# Designing a minibinder against a PIN domain

The target is a PIN domain-containing protein from Actinomycetes.

Target sequence: MIVIDSGPLVAAVNLRDRYHEPCARLLRSHSGPLLVPTTVVTEVCRLIERRQRSKAEAAFLTSFRAGLALADVTAEDLDRMSELVEVYADLPLGAVDASVIALAERLGLVPADE

Starting binder sequence: MNKFEKLLAKLSPEERKVAELIYRRNPGLYFLLFIIVNVGDEEDGEALKEALAEAAEEGGGKSEEAAYKVAKKHLDKFVEKQTKKQAKKRQ

The predicted pose of the binder on its target:
Amino acid sequence: MIVIDSGPLVAAVNLRDRYHEPCARLLRSHSGPLLVPTTVVTEVCRLIERRQRSKAEAAFLTSFRAGLALADVTAEDLDRMSELVEVYADLPLGAVDASVIALAERLGLVPADE
Amino acid sequence: MNKFEKLLAKLSPEERKVAELIYRRNPGLYFLLFIIVNVGDEEDGEALKEALAEAAEEGGGKSEEAAYKVAKKHLDKFVEKQTKKQAKKRQ
């Protein structure tokens, strides 16, 4: 079981993306569930929309019936995210990245990318 | 119905068992099949159907673990071929 960040998903749904092949290899190299935080869902949709790829966006949304698993972000996760964005303000760490970290910590998992 | 759902409706019982086995054992691979068929071209769906048929034939009558290894082999090949096809189109 692994938590998936936005980058691999955006690359996976765009068949012509230069990083599609390595992201596809990553995603199929794990035999357990692929958890996607709700924050990541909205970010992936926003990034697909910037590229005007409505077909890929629709396929991504329906893929939660076809191999992806949705994971809710809780109030406890938001408390942890608040700490993380302050600690890593110099990067900066964005809220979506912080949500992946917080969820992975709470569930005892390792994020897929980094 | 999306293209992937239409493809599933055309599968033989043996081919459907392969797809279901991949869904349970390797949801990441299943997700990639779903994306390739729905976002790709018509040839991608035809190639997937062929890969499922080959996996079903080779894996028939085997244990679940052996059938999974056969299925993964054929479907990994399908994914690799189709992602390389798309990479060439970017050039």

Nothing here was tested at the bench, so all structures and effects on binding are a model's predictions.

## 1. p.Asn2Asp/p.Phe34Ala

Problem: Binder Asn2, near the N-terminus, grazes target Thr62. Phe34, in the binder's third helix, packs against target Ala59, Thr62, Ser63 and Ala66. How does p.Asn2Asp/p.Phe34Ala fare?

Solution: The mutant is inferior by the score, and the starting design remains the parent. Asp2 hydrogen-bonds to Thr62, but Ala34 reaches only Ser63, and neighboring binder contacts shift. Losing the ring's broad coverage probably costs more than the new bond repays, though neither mutation is tested alone.

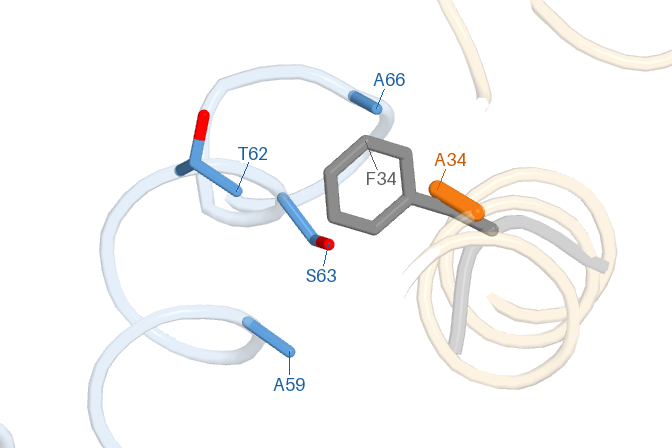
Binder p.Phe34Ala beside target Ala59, Thr62, Ser63 and Ala66, with the old side chain gray, the new one orange and target residues blue. The close-ups each come from a single predicted structure, whose polar contacts are dashed; the discussion ignores those that don't recur across predictions.

## 2. p.Val39Leu

Problem: Val39, in the binder's third helix, rests on target Leu15. What follows from lengthening it with p.Val39Leu?

Solution: This is a predicted gain, and the mutant becomes the parent. Leu39 packs against Lys55, Ala56 and Ala59 on a target helix. Its extra reach likely lets it cover the alanine methyl groups and the nonpolar part of the lysine.

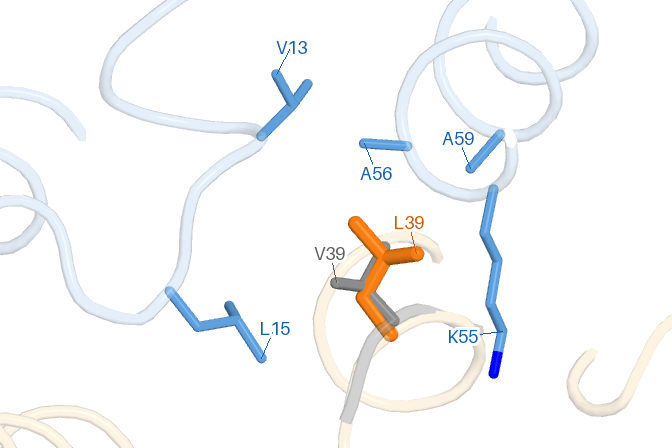
Binder p.Val39Leu with target Val13, Leu15, Lys55, Ala56 and Ala59.

## 3. p.Tyr30Val/p.Leu39Val

Problem: In the binder's third helix, Tyr30 lies against target Ala66, and Leu39 against Lys55, Ala56 and Ala59. What does p.Tyr30Val/p.Leu39Val do?

Solution: Predicted affinity is much lower, so the parent stays. Val39 falls back to target Leu15. Val30 touches Ala66 and Gly67, but Ala66 loses its contact with binder Tyr23 and its backbone hydrogen bond with binder Phe31. Undoing the leucine gain plausibly explains part of the loss, and the disturbance around Ala66 may add to it.

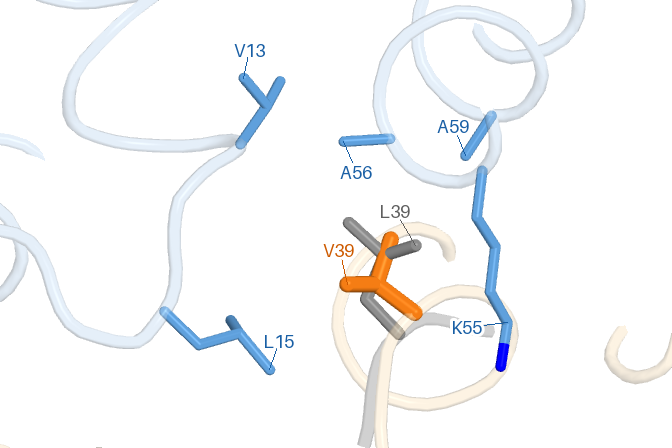
Binder p.Leu39Val with target Val13, Leu15, Lys55, Ala56 and Ala59.

## 4. p.Thr83Asp

Problem: Thr83, in the binder's fifth helix, touches target Glu21. How does the interface respond to p.Thr83Asp?

Solution: The mutation is computed to be neutral and is not kept. Asp83 still touches Glu21, now placing like charges together. Water may screen the repulsion.

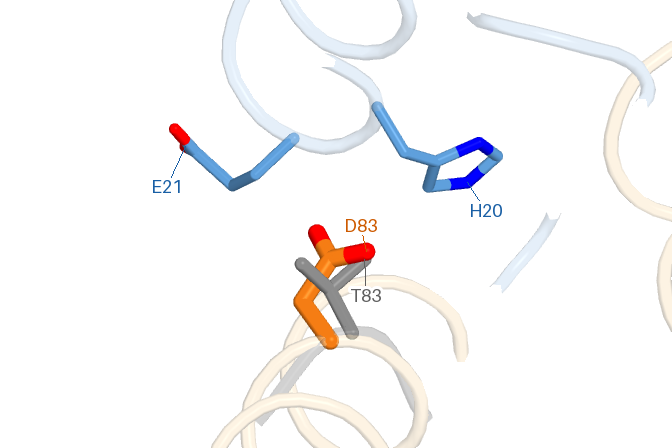
Binder p.Thr83Asp near target His20 and Glu21.

## 5. p.Phe31Lys

Problem: Phe31, in the binder's third helix, sits among target Leu9, Ala12, Leu27, Ser63 and Leu68, and its backbone hydrogen-bonds to that of Ala66. What happens with p.Phe31Lys?

Solution: The result is a large predicted loss, and the parent stands. The model can no longer place the binder reliably. Lysine probably fails because burying a charge in this mostly nonpolar pocket means giving up water with little in return.

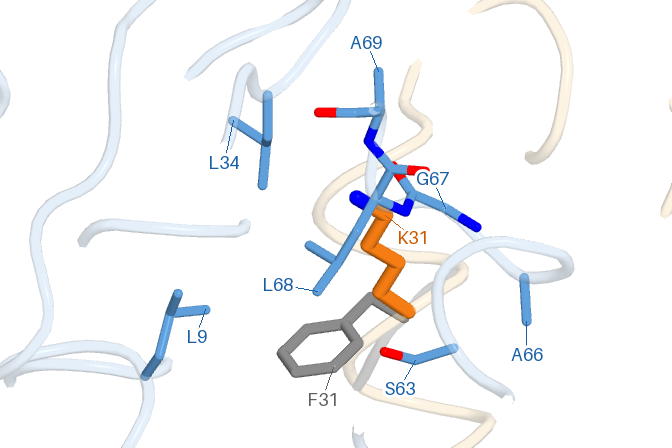
Binder p.Phe31Lys, laid onto the parent's pose, with target Leu9, Leu34, Ser63, Ala66 and Leu68.

## 6. p.Phe31Glu/p.Arg90Gln

Problem: Binder Phe31 occupies that same pocket, while Arg90, at the end of the fifth helix, leans on target Arg16 and Arg18. Where does p.Phe31Glu/p.Arg90Gln leave the design?

Solution: It is far inferior by the score and is dropped. Again the binding pose is uncertain. Gln90 may contribute, but the lysine result points to position 31, where charge of either sign appears unwelcome.

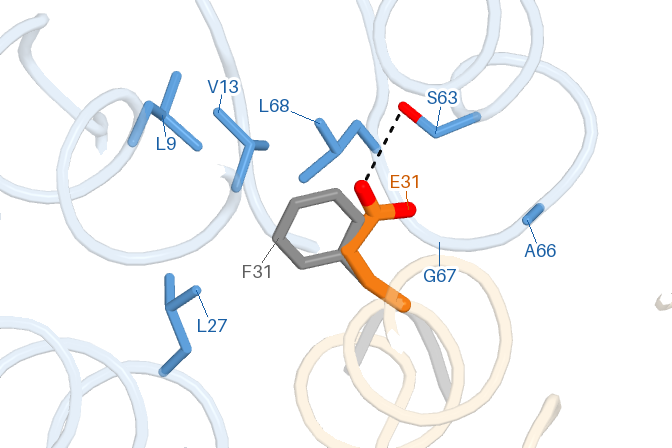
Binder p.Phe31Glu with target Leu9, Val13, Leu27, Ser63, Ala66 and Leu68.

## 7. p.Lys89Asp

Problem: Lys89, late in the binder's fifth helix, lies near the likewise positive target Arg16. What comes of reversing its charge with p.Lys89Asp?

Solution: Predicted affinity is essentially unchanged, and the parent is retained. Asp89 forms no lasting contact with the target. The original repulsion was probably weak, and no salt bridge replaces it.

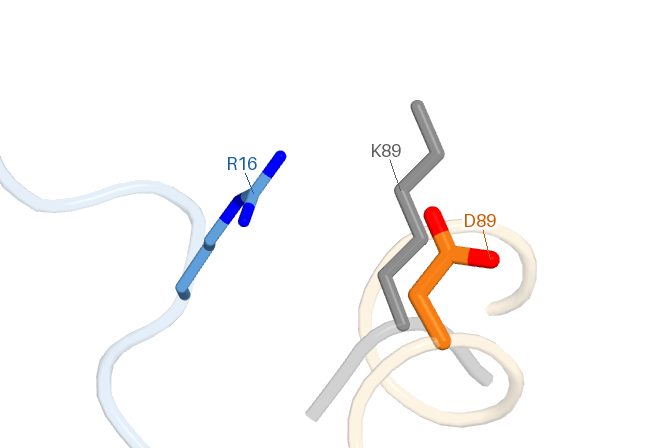
Binder p.Lys89Asp and target Arg16.

## 8. p.Leu39Gly

Problem: Binder Leu39 covers target Lys55, Ala56 and Ala59. What is the effect of removing its side chain with p.Leu39Gly?

Solution: The mutation is computed to be unfavorable, so leucine stays. Gly39 only brushes target Leu15. Binder Ile35 picks up Leu15, while Phe31 loses target Leu9. Like valine, glycine seems too short for the patch that leucine covers, and it may also loosen the helix.

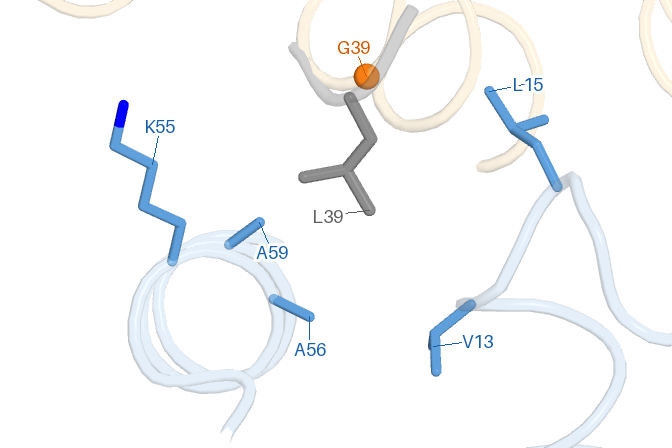
Binder p.Leu39Gly with target Val13, Leu15, Lys55, Ala56 and Ala59.

## 9. p.Gln86Phe

Problem: Gln86, in the binder's fifth helix, packs against target Leu15. How does an aromatic ring, p.Gln86Phe, compare?

Solution: Mutant and parent are about level by the score, and glutamine stays. Phe86 also meets Leu15, and binder Thr83 now touches target His20. The contacts do not explain why this more hydrophobic pairing brings no advantage.

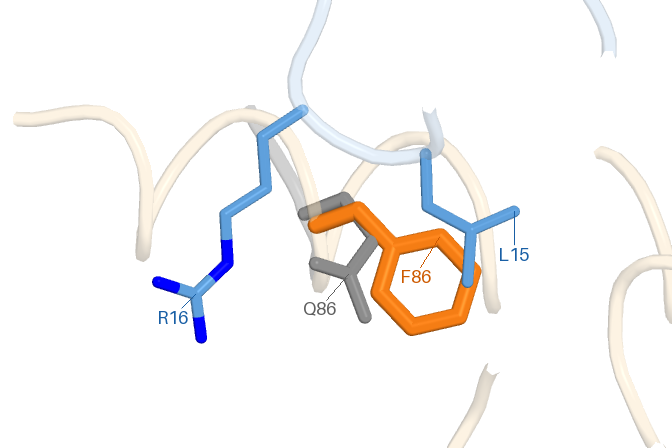
Binder p.Gln86Phe beside target Leu15 and Arg16.

## 10. p.Arg90Lys

Problem: Binder Arg90 rests against Arg16 and Arg18 in a target loop. What does p.Arg90Lys change?

Solution: There is no clear predicted gain or loss, so the parent carries on. Lys90 packs on Arg16 and hydrogen-bonds to its backbone, but leaves Arg18. One long, positive side chain seems to serve about as well as the other.

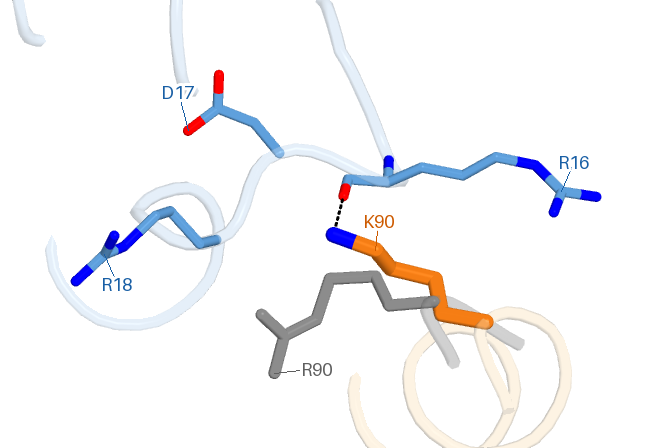
Binder p.Arg90Lys with target Arg16, Asp17 and Arg18.

## 11. p.Ile36Thr

Problem: Ile36, in the binder's third helix, only skims target Leu15. What is the outcome of the more polar p.Ile36Thr?

Solution: Predicted affinity holds steady, and the mutation is set aside. Thr36 skims Leu15 too, suggesting that there is little packing here to lose.

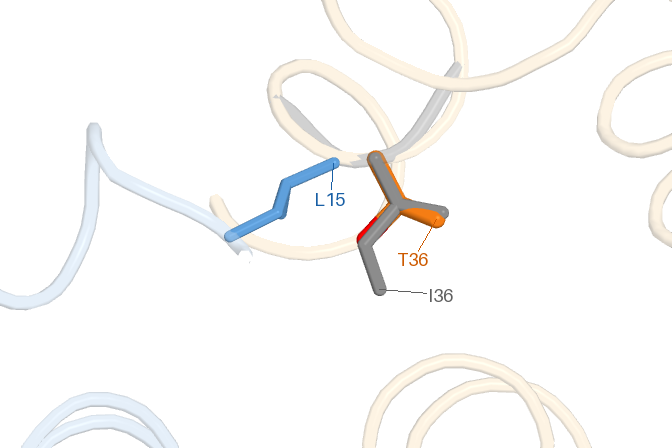
Binder p.Ile36Thr and target Leu15.

## 12. p.Phe34Tyr

Problem: Binder Phe34 spans target Ala59, Thr62, Ser63 and Ala66. What does an added hydroxyl, p.Phe34Tyr, do?

Solution: It is computed to make little difference, and the parent remains. Tyr34 hydrogen-bonds to Thr62 and packs on Thr62, Ser63 and Ala66, but no longer on Ala59. The new bond and the lost packing may cancel.

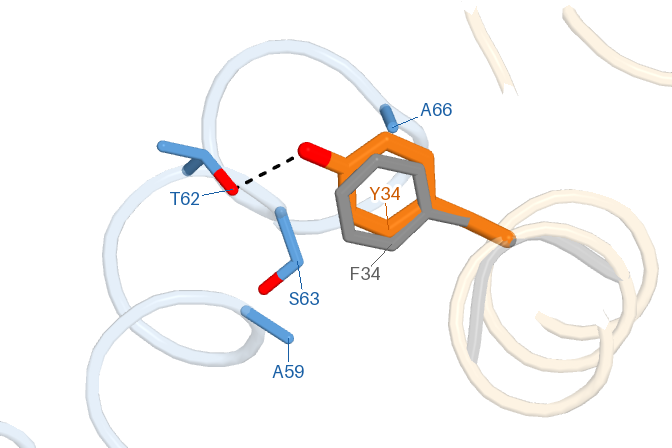
Binder p.Phe34Tyr with target Ala59, Thr62, Ser63 and Ala66.

## 13. p.Arg25Met/p.Leu32Met

Problem: Arg25, in the binder's second helix, grazes target Ser31 and Gly32. Leu32, in the third, packs against target Ala24 and Arg28. How does p.Arg25Met/p.Leu32Met perform?

Solution: The score is much the same, and neither mutation is carried forward. Met25 is as marginal as the arginine. Met32 keeps Ala24 but loses Arg28, while binder Thr83 gains target His20. Methionine seems an adequate nonpolar substitute for leucine here.

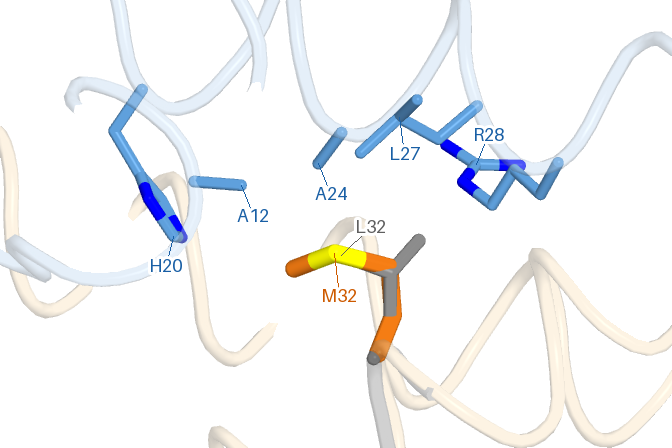
Binder p.Leu32Met with target Ala12, His20, Ala24, Leu27 and Arg28.

## 14. p.Phe34His/p.Tyr68Arg

Problem: Binder Phe34 lies along the target surface from Ala59 to Ala66, and Tyr68, in the binder's fifth helix, has a glancing contact with target Ser31. What results from p.Phe34His/p.Tyr68Arg?

Solution: Predicted affinity is higher, and this mutant becomes the parent. His34 packs against Thr62, Ser63 and Ala66 while hydrogen-bonding to Thr62, Ser63 and the backbone of Ala59. Arg68 has no stable target contact. Target Arg28 gains packing from binder Glu80 but loses a backbone hydrogen bond from binder Asn26.

Histidine is the likelier source of the gain, because a compact ring with polar nitrogens suits a surface bearing hydroxyls. The mutations arrive together, however, so the credit is uncertain.

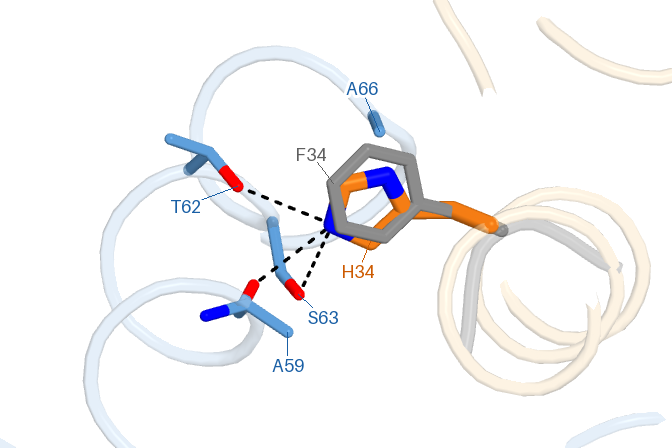
Binder p.Phe34His with target Ala59, Thr62, Ser63 and Ala66.

## 15. p.Tyr23Lys/p.Val70Ile

Problem: Tyr23, in the binder's second helix, touches target Ala66, whereas Val70, in the fifth, makes no consistent target contact. What about p.Tyr23Lys/p.Val70Ile?

Solution: The pair is computed to be roughly neutral and is not adopted. Lys23 trades the Ala66 packing for a hydrogen bond to the backbone of target Arg65, and Ile70 stays off the interface. Binder Arg90 loses its hydrogen bond to the backbone of target Arg16. These small exchanges may balance.

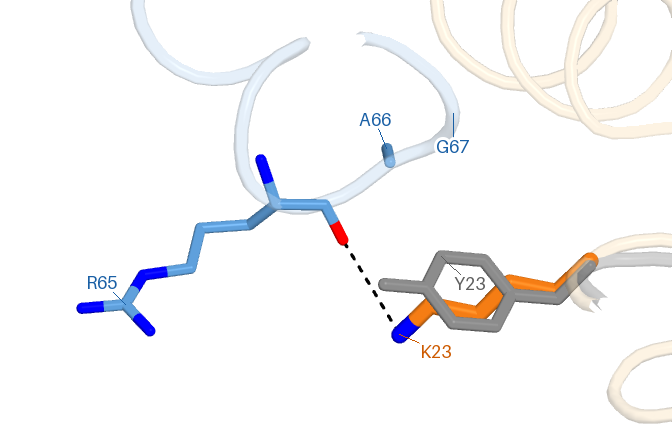
Binder p.Tyr23Lys with target Arg65, Ala66 and Gly67.

## 16. p.Arg25Val/p.Phe31Leu

Problem: Binder Arg25 brushes target Ser31 and Gly32, and Phe31 fills the pocket of target Leu9, Ala12, Leu27, Ser63 and Leu68. How does p.Arg25Val/p.Phe31Leu compare with the parent?

Solution: It is a predicted loss, so the parent is kept. Val25 remains peripheral. Leu31 holds Ser63, Leu68 and the backbone bond to Ala66, but misses Leu9, Ala12 and Leu27. Binder Ile35 shifts from target Ala59 to Ala12, and Asn26 regains its bond to target Arg28. Although Val25 may play a part, leucine probably underfills the pocket.

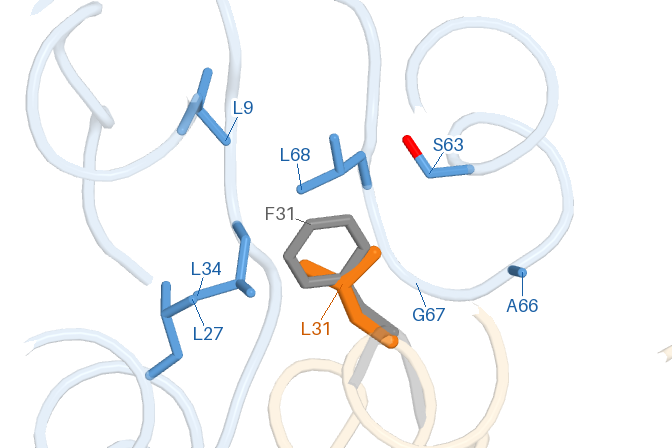
Binder p.Phe31Leu with target Leu9, Leu27, Leu34, Ser63, Ala66 and Leu68.

## What this target wants

The best design is mutant 14, carrying p.Phe34His/p.Val39Leu/p.Tyr68Arg. It is superior to the start by the score, and its interface is predicted with confidence.

Final binder sequence: MNKFEKLLAKLSPEERKVAELIYRRNPGLYFLLHIIVNLGDEEDGEALKEALAEAAEEGGGKSEEAARKVAKKHLDKFVEKQTKKQAKKRQ

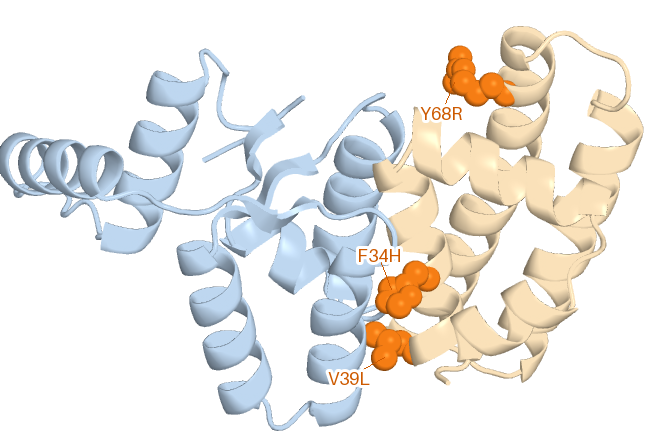
The final complex, with the target pale blue, the binder pale orange and the side chains that differ from the start as orange spheres.

The predictions favor an interface carried by the binder's third helix. Position 31 does best with phenylalanine, which is large and nonpolar enough to reach target Leu9, Ala12 and Leu27. Position 34 suits a ring, with histidine the leading candidate for hydrogen-bonding to target Thr62 and Ser63. Position 39 favors leucine, which extends to target Lys55, Ala56 and Ala59. Binder Tyr30 against target Ala66 also looks worth keeping.

Binder Ile35 packing and the salt bridges from Asp76 and Glu80 to target Arg28 persist, but no mutant tests them. The substitutions tried at binder positions 36, 83, 86 and 89, and lysine at 90, barely move predicted affinity. Above all, the predictions argue against charge at position 31, and also against leucine there, alanine at 34 and short side chains at 39.